# Designing a minibinder against a cyanobacterial DUF2283 protein

The target was a DUF2283 domain-containing protein from Cyanophyceae.

Target sequence: MLIRYDGQSKAAYIRLLDSEVIESEEVAPGVVYDFNIEDRVRGIEFYRLDSLSKEVFSSLELPIHPQEKEILDQCLFSDFNKRSSVFTVRVDKTSKGDFVPHTSEDTTPSQLPSKLEMS

Starting binder: QEERPTEEERLESAARAVERLARTGRLEHALGIVRSVAAEDERRGERLRSILRRRGELAAEIARRYEEERRRQ

All structures and outcomes here were computed, and none was measured in an experiment.

## Contacts along helices 1 and 2

The first mutant was H29F, in the binder's helix 2, where the histidine rested against target P63. Relative to the starting design, the first reference, it made the predicted interaction weaker. The phenylalanine reached target E61 and L62 as well as P63, while binder S36 moved its hydrogen bond from the backbone of target S59 to that of V56. The larger ring may have nudged the helix out of place.

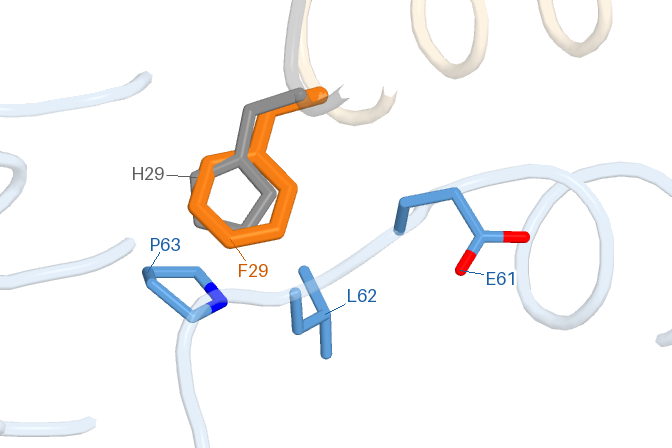
H29F beside target E61, L62 and P63, with the old side chain in gray, the new one in orange and target residues in blue. In every panel, a dashed line is a polar contact in that particular model; a bond that most other predictions lack is treated as absent in the text.

Next came S13D+A14K+R26Q. In helix 1, binder S13 hydrogen-bonded to target E25 and the backbone of E26, and A14 lay against target V27; in the following loop, R26 sat beside the similarly charged target R40. The result was a much worse predicted binder, with no reliable placement on the target. An aspartate beside two glutamates or a lysine crowding V27 could be responsible, but neither was tested alone.

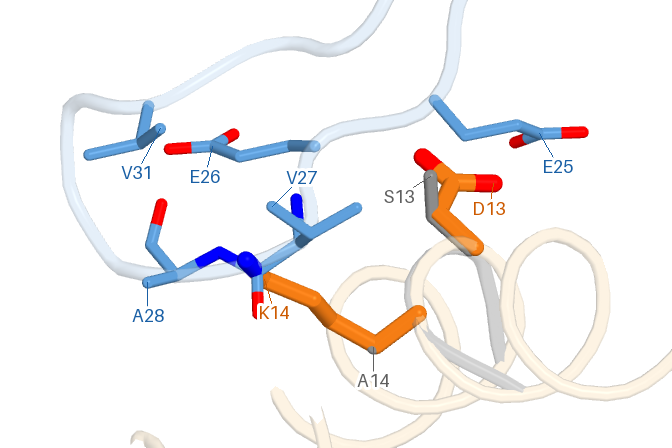
S13D and A14K laid onto the reference's pose, near target E25, E26 and V27.

A17L+R23S+S36A changed the binder's alanine against target E25 and F35, its arginine salt-bridged to D39, and its serine that touched L60 and bonded to the S59 backbone. Predicted affinity turned out far lower, and the binding position became uncertain. Crowding at position 17 and the loss of two polar contacts were both plausible causes.

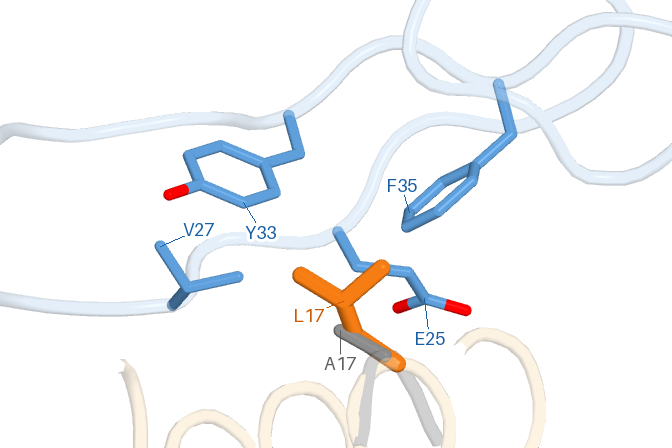
A17L laid onto the reference's pose, among target E25, V27, Y33 and F35.

## The surfaces around target V56 and E25

E40L replaced a glutamate in the binder's helix 2 that leaned on target P29. The prediction was a large improvement over the reference. The leucine settled against target V56 instead, and probably suited this nonpolar patch because it could cover it without stripping water from a charged group. This mutant became the reference.

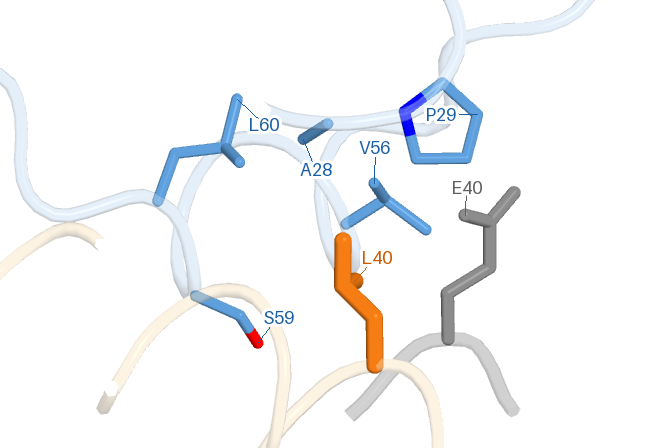
E40L among target A28, P29, V56, S59 and L60.

S13K replaced the binder serine that bonded to target E25 and the E26 backbone. It made the modelled interaction much weaker, leaving no dependable docked structure. A positive charge might seem a natural match for two glutamates, but here it apparently could not make up for the serine's short hydrogen bonds.

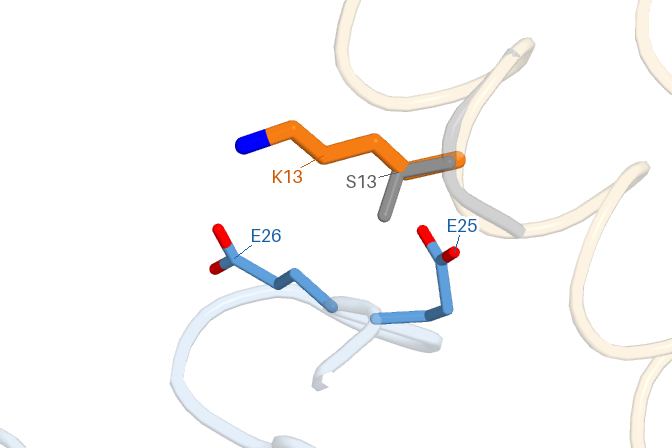
S13K beside target E25 and E26.

L40R changed the binder's new leucine on target V56 and gave a far worse predicted binder. The arginine touched both target P29 and V56, so contact itself survived. With glutamate and arginine both well behind leucine, this patch seemed to disfavor charge of either sign.

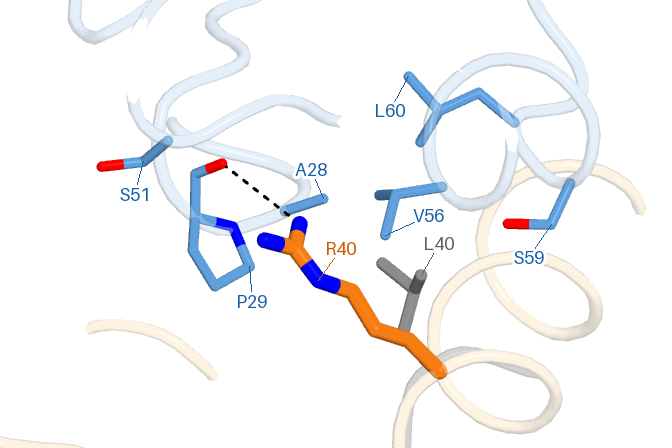
L40R near target A28, P29, V56 and L60.

In helix 1, R16M replaced a binder arginine that lay along target E25 and formed a salt bridge with it. Computed affinity turned out lower. Methionine kept the contact but could not form the bridge. One possible reading was that a nonpolar side chain suited this charged spot less well than a polar one.

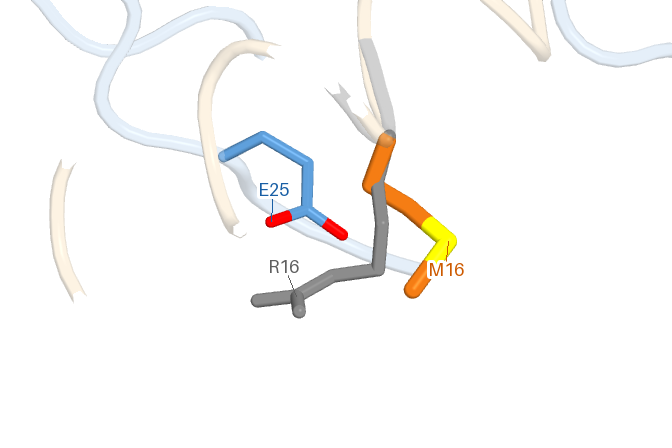
R16M beside target E25.

## The edges of the interface and the contacts of helix 2

R44A shortened an arginine in the binder's helix 3 that only grazed target P29. The calculation showed an improvement over the reference. The alanine made no lasting contact with the target, and elsewhere binder R4 came near target R48, a pairing of two positive charges. These contacts did not explain the gain, though removing a long, charged side chain beside the nonpolar patch may have helped. R44A was carried forward alongside E40L.

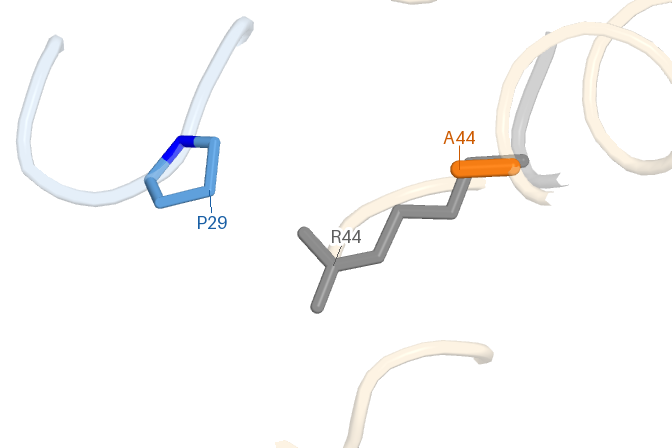
R44A near target P29.

I33V trimmed the binder's helix 2 isoleucine, which sat against target V27 and Y33. It made the predicted interaction neither clearly stronger nor weaker. Valine kept both contacts, and binder T24 came into closer contact with target D39. Either branched, nonpolar side chain seemed adequate, and the reference kept isoleucine.

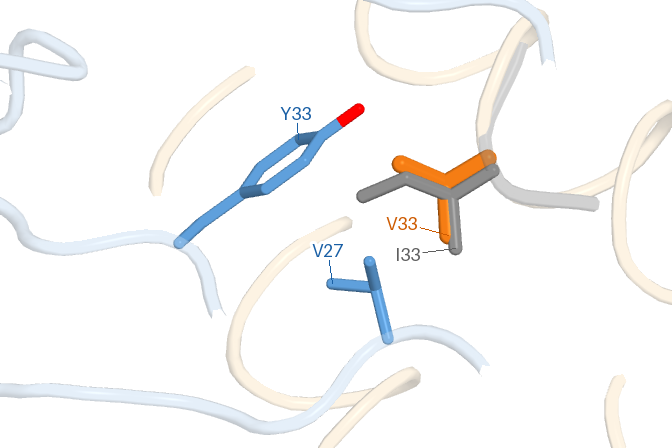
I33V against target V27 and Y33.

R4Q+R35V+A39Y combined a replacement in the binder's N-terminal loop with two in helix 2. R4 had lain against target R48, R35 had formed a salt bridge with E61, and A39 had just brushed S59. The mutant was a worse predicted binder. Q4 lost touch with the target, V35 still met E61 but without the charge pairing, and Y39 rested on S59. The missing salt bridge was a reasonable suspect, although its effect could not be separated from the others.

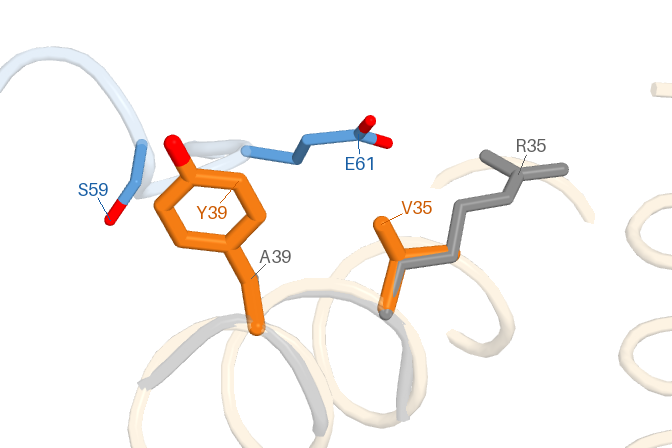
R35V and A39Y beside target S59 and E61.

Then came E2P+T24S+S36N. Binder E2 had no regular target partner, T24 in helix 1 lightly touched target E38 and D39, and S36 now met L60 and hydrogen-bonded to the E61 backbone. Modelled affinity turned out higher. P2 stayed clear of the target, S24 lay against target D39 and bonded to its backbone, and N36 kept the serine's interactions while adding packing against E61. A closer fit at either polar site could account for the gain, but no replacement was isolated. All three entered the reference.

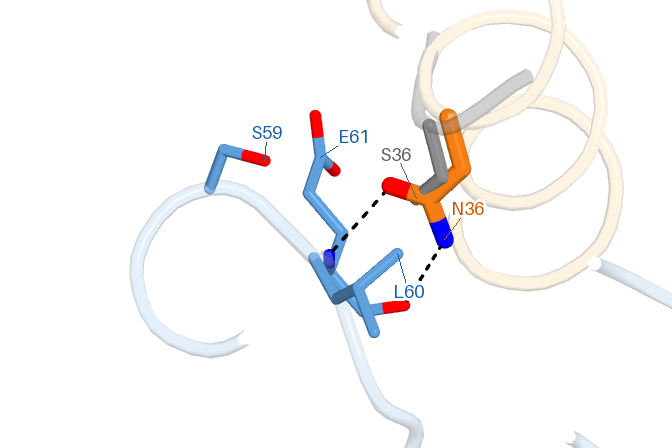
S36N beside target S59, L60 and E61.

## Facing target E25–V27, F35 and V56–E61

S13R returned to the binder serine that touched target E26 and bonded to its backbone and to E25. The prediction showed no real departure from the reference, which stayed as it was. The arginine formed salt bridges with both glutamates and a hydrogen bond to the backbone of target S24. Meanwhile, binder R10 lost its packing against E26, A14 lost a backbone-to-backbone hydrogen bond with E26, and L40 lost contact with V56. Gains and losses may have cancelled. Arginine offers more hydrogen-bonding groups than lysine, which might explain their different fates, though they were tried in different references.

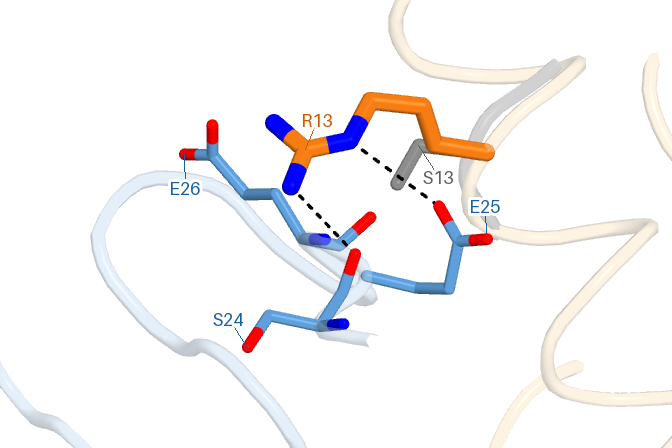
S13R beside target S24, E25 and E26.

N36K replaced the binder asparagine that nestled against target L60 and E61 and bonded to the E61 backbone. It made the predicted interaction much weaker, and the binder could no longer be placed with confidence. Serine and asparagine had both reached the target backbone here, so lysine was probably too long for the site, or too costly to bury with its charge.

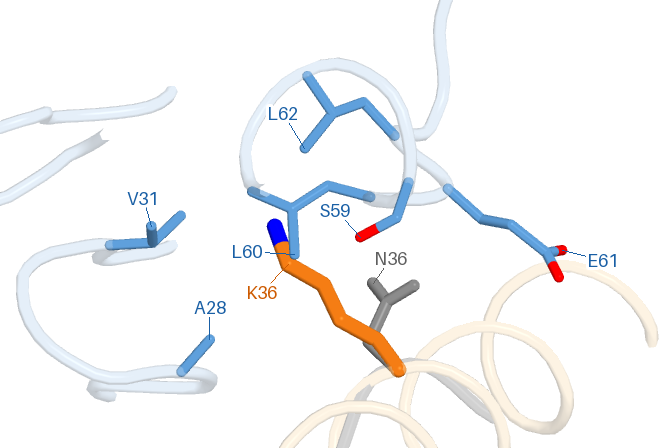
N36K laid onto the reference's pose, near target S59, L60, E61 and L62.

L40I exchanged the binder leucine on target V56 for its isomer, with essentially no change in predicted binding. Isoleucine made only glancing contacts with target A28, P29, V56 and L60. This supported the idea that nonpolar character at about this size mattered more than exact shape. Leucine stayed in the reference.

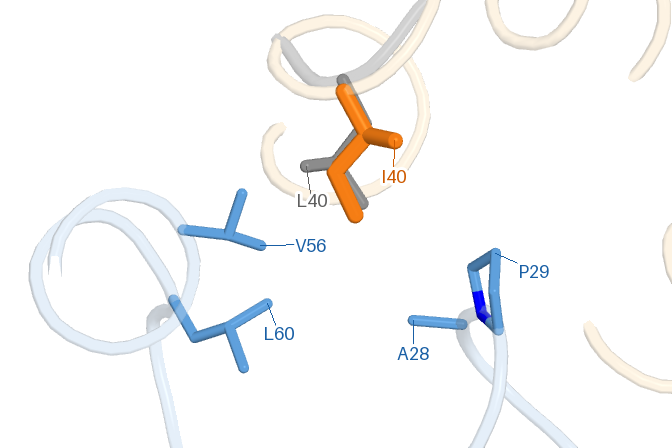
L40I among target A28, P29, V56 and L60.

L21K+S24E+G32S altered the binder's leucine against target F35, its serine bonded to the D39 backbone, and a helix 2 glycine that skimmed E61. Computed affinity turned out far lower, with no trustworthy arrangement of the complex. Lysine put a charge where leucine had covered an aromatic ring, and glutamate brought a negative charge toward target E38 and D39. Either could have hurt, as could the added side chain at position 32.

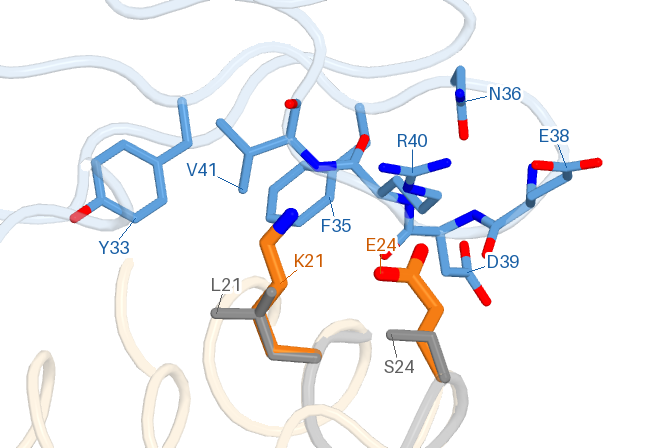
L21K and S24E laid onto the reference's pose, near target Y33, F35, E38 and D39.

In S13L+A14K+L40F, the binder residues replaced were the serine bonded to target E25 and E26, the alanine that touched V27 and bonded through its backbone to E26, and the leucine on V56. The prediction was a steep decline from the reference, with the binding position unresolved. Leucine could not supply the serine's side-chain hydrogen bonds, and lysine or phenylalanine may have been too bulky. Both mutants containing A14K fared badly, but each also changed S13, so the cause remained open.

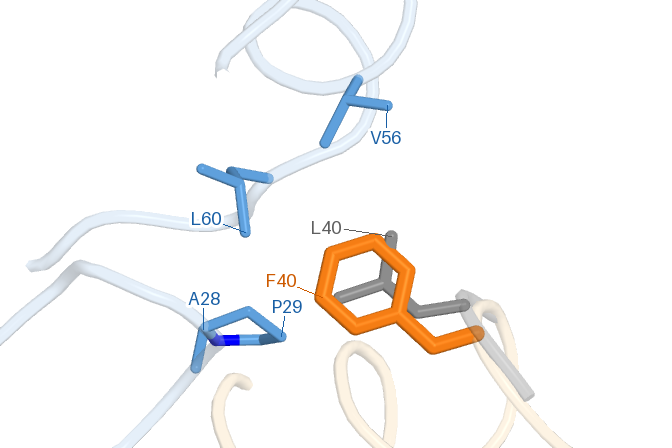
L40F among target A28, P29, V56 and L60.

R16E reversed the charge of the binder arginine salt-bridged to target E25. It left the modelled interaction about as strong as the reference's, and was not carried forward. The glutamate still lay against E25 despite their matching charges, and binder L21 gained contact with target Y33. The salt bridge was therefore apparently dispensable, and its loss alone was a poor explanation for R16M. Position 16 may simply prefer a water-friendly side chain, but the contacts did not settle this.

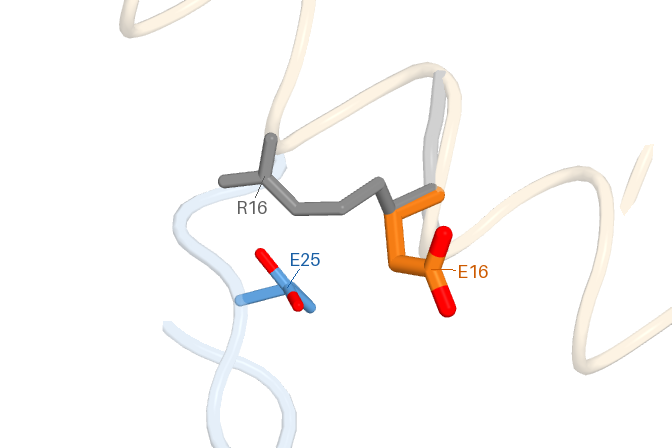
R16E beside target E25.

## The whole interface

The best design overall carried E2P+T24S+S36N+E40L+R44A. It was predicted to bind far better than the starting design, with a confidently modelled interface.

Final binder: QPERPTEEERLESAARAVERLARSGRLEHALGIVRNVAALDERAGERLRSILRRRGELAAEIARRYEEERRRQ

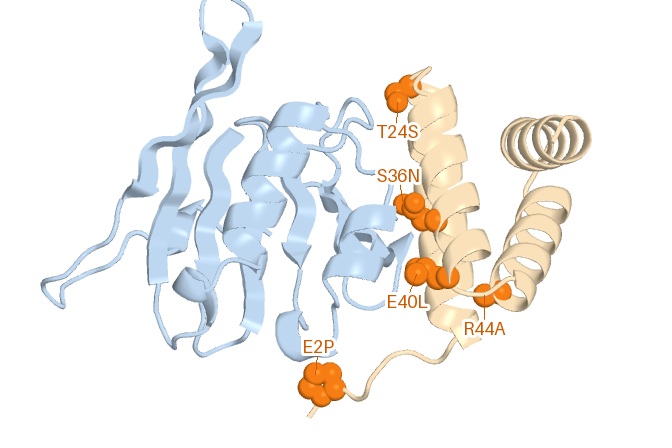
The final complex, with the target in pale blue, the binder in pale orange and the side chains that differ from the start as orange spheres.

For this target, the predictions favored a medium-sized, nonpolar side chain at binder position 40, facing target V56. Leucine gave the clearest gain and isoleucine matched it, while both charged residues fell far short. Nearby, position 44 did better as alanine than as arginine. Isoleucine or valine served at position 33 against target V27 and Y33, and histidine was preferred to phenylalanine at position 29.

The favored design also placed compact polar side chains against the target's backbone: binder S13 at E26, S24 at D39 and N36 at E61. Arginine was tolerated at position 13, and position 16 accepted arginine or glutamate better than methionine. Binder A14, A17 and L21 covered target V27 and F35, while R20 and R23 paired with D39 and R35 with E61. These are sensible to keep, though none was tested alone.

The predictions argued most clearly against lysine at binder positions 13 and 36 and a charge at position 40, and gave little reason to add a charged residue merely because an opposite charge lay nearby.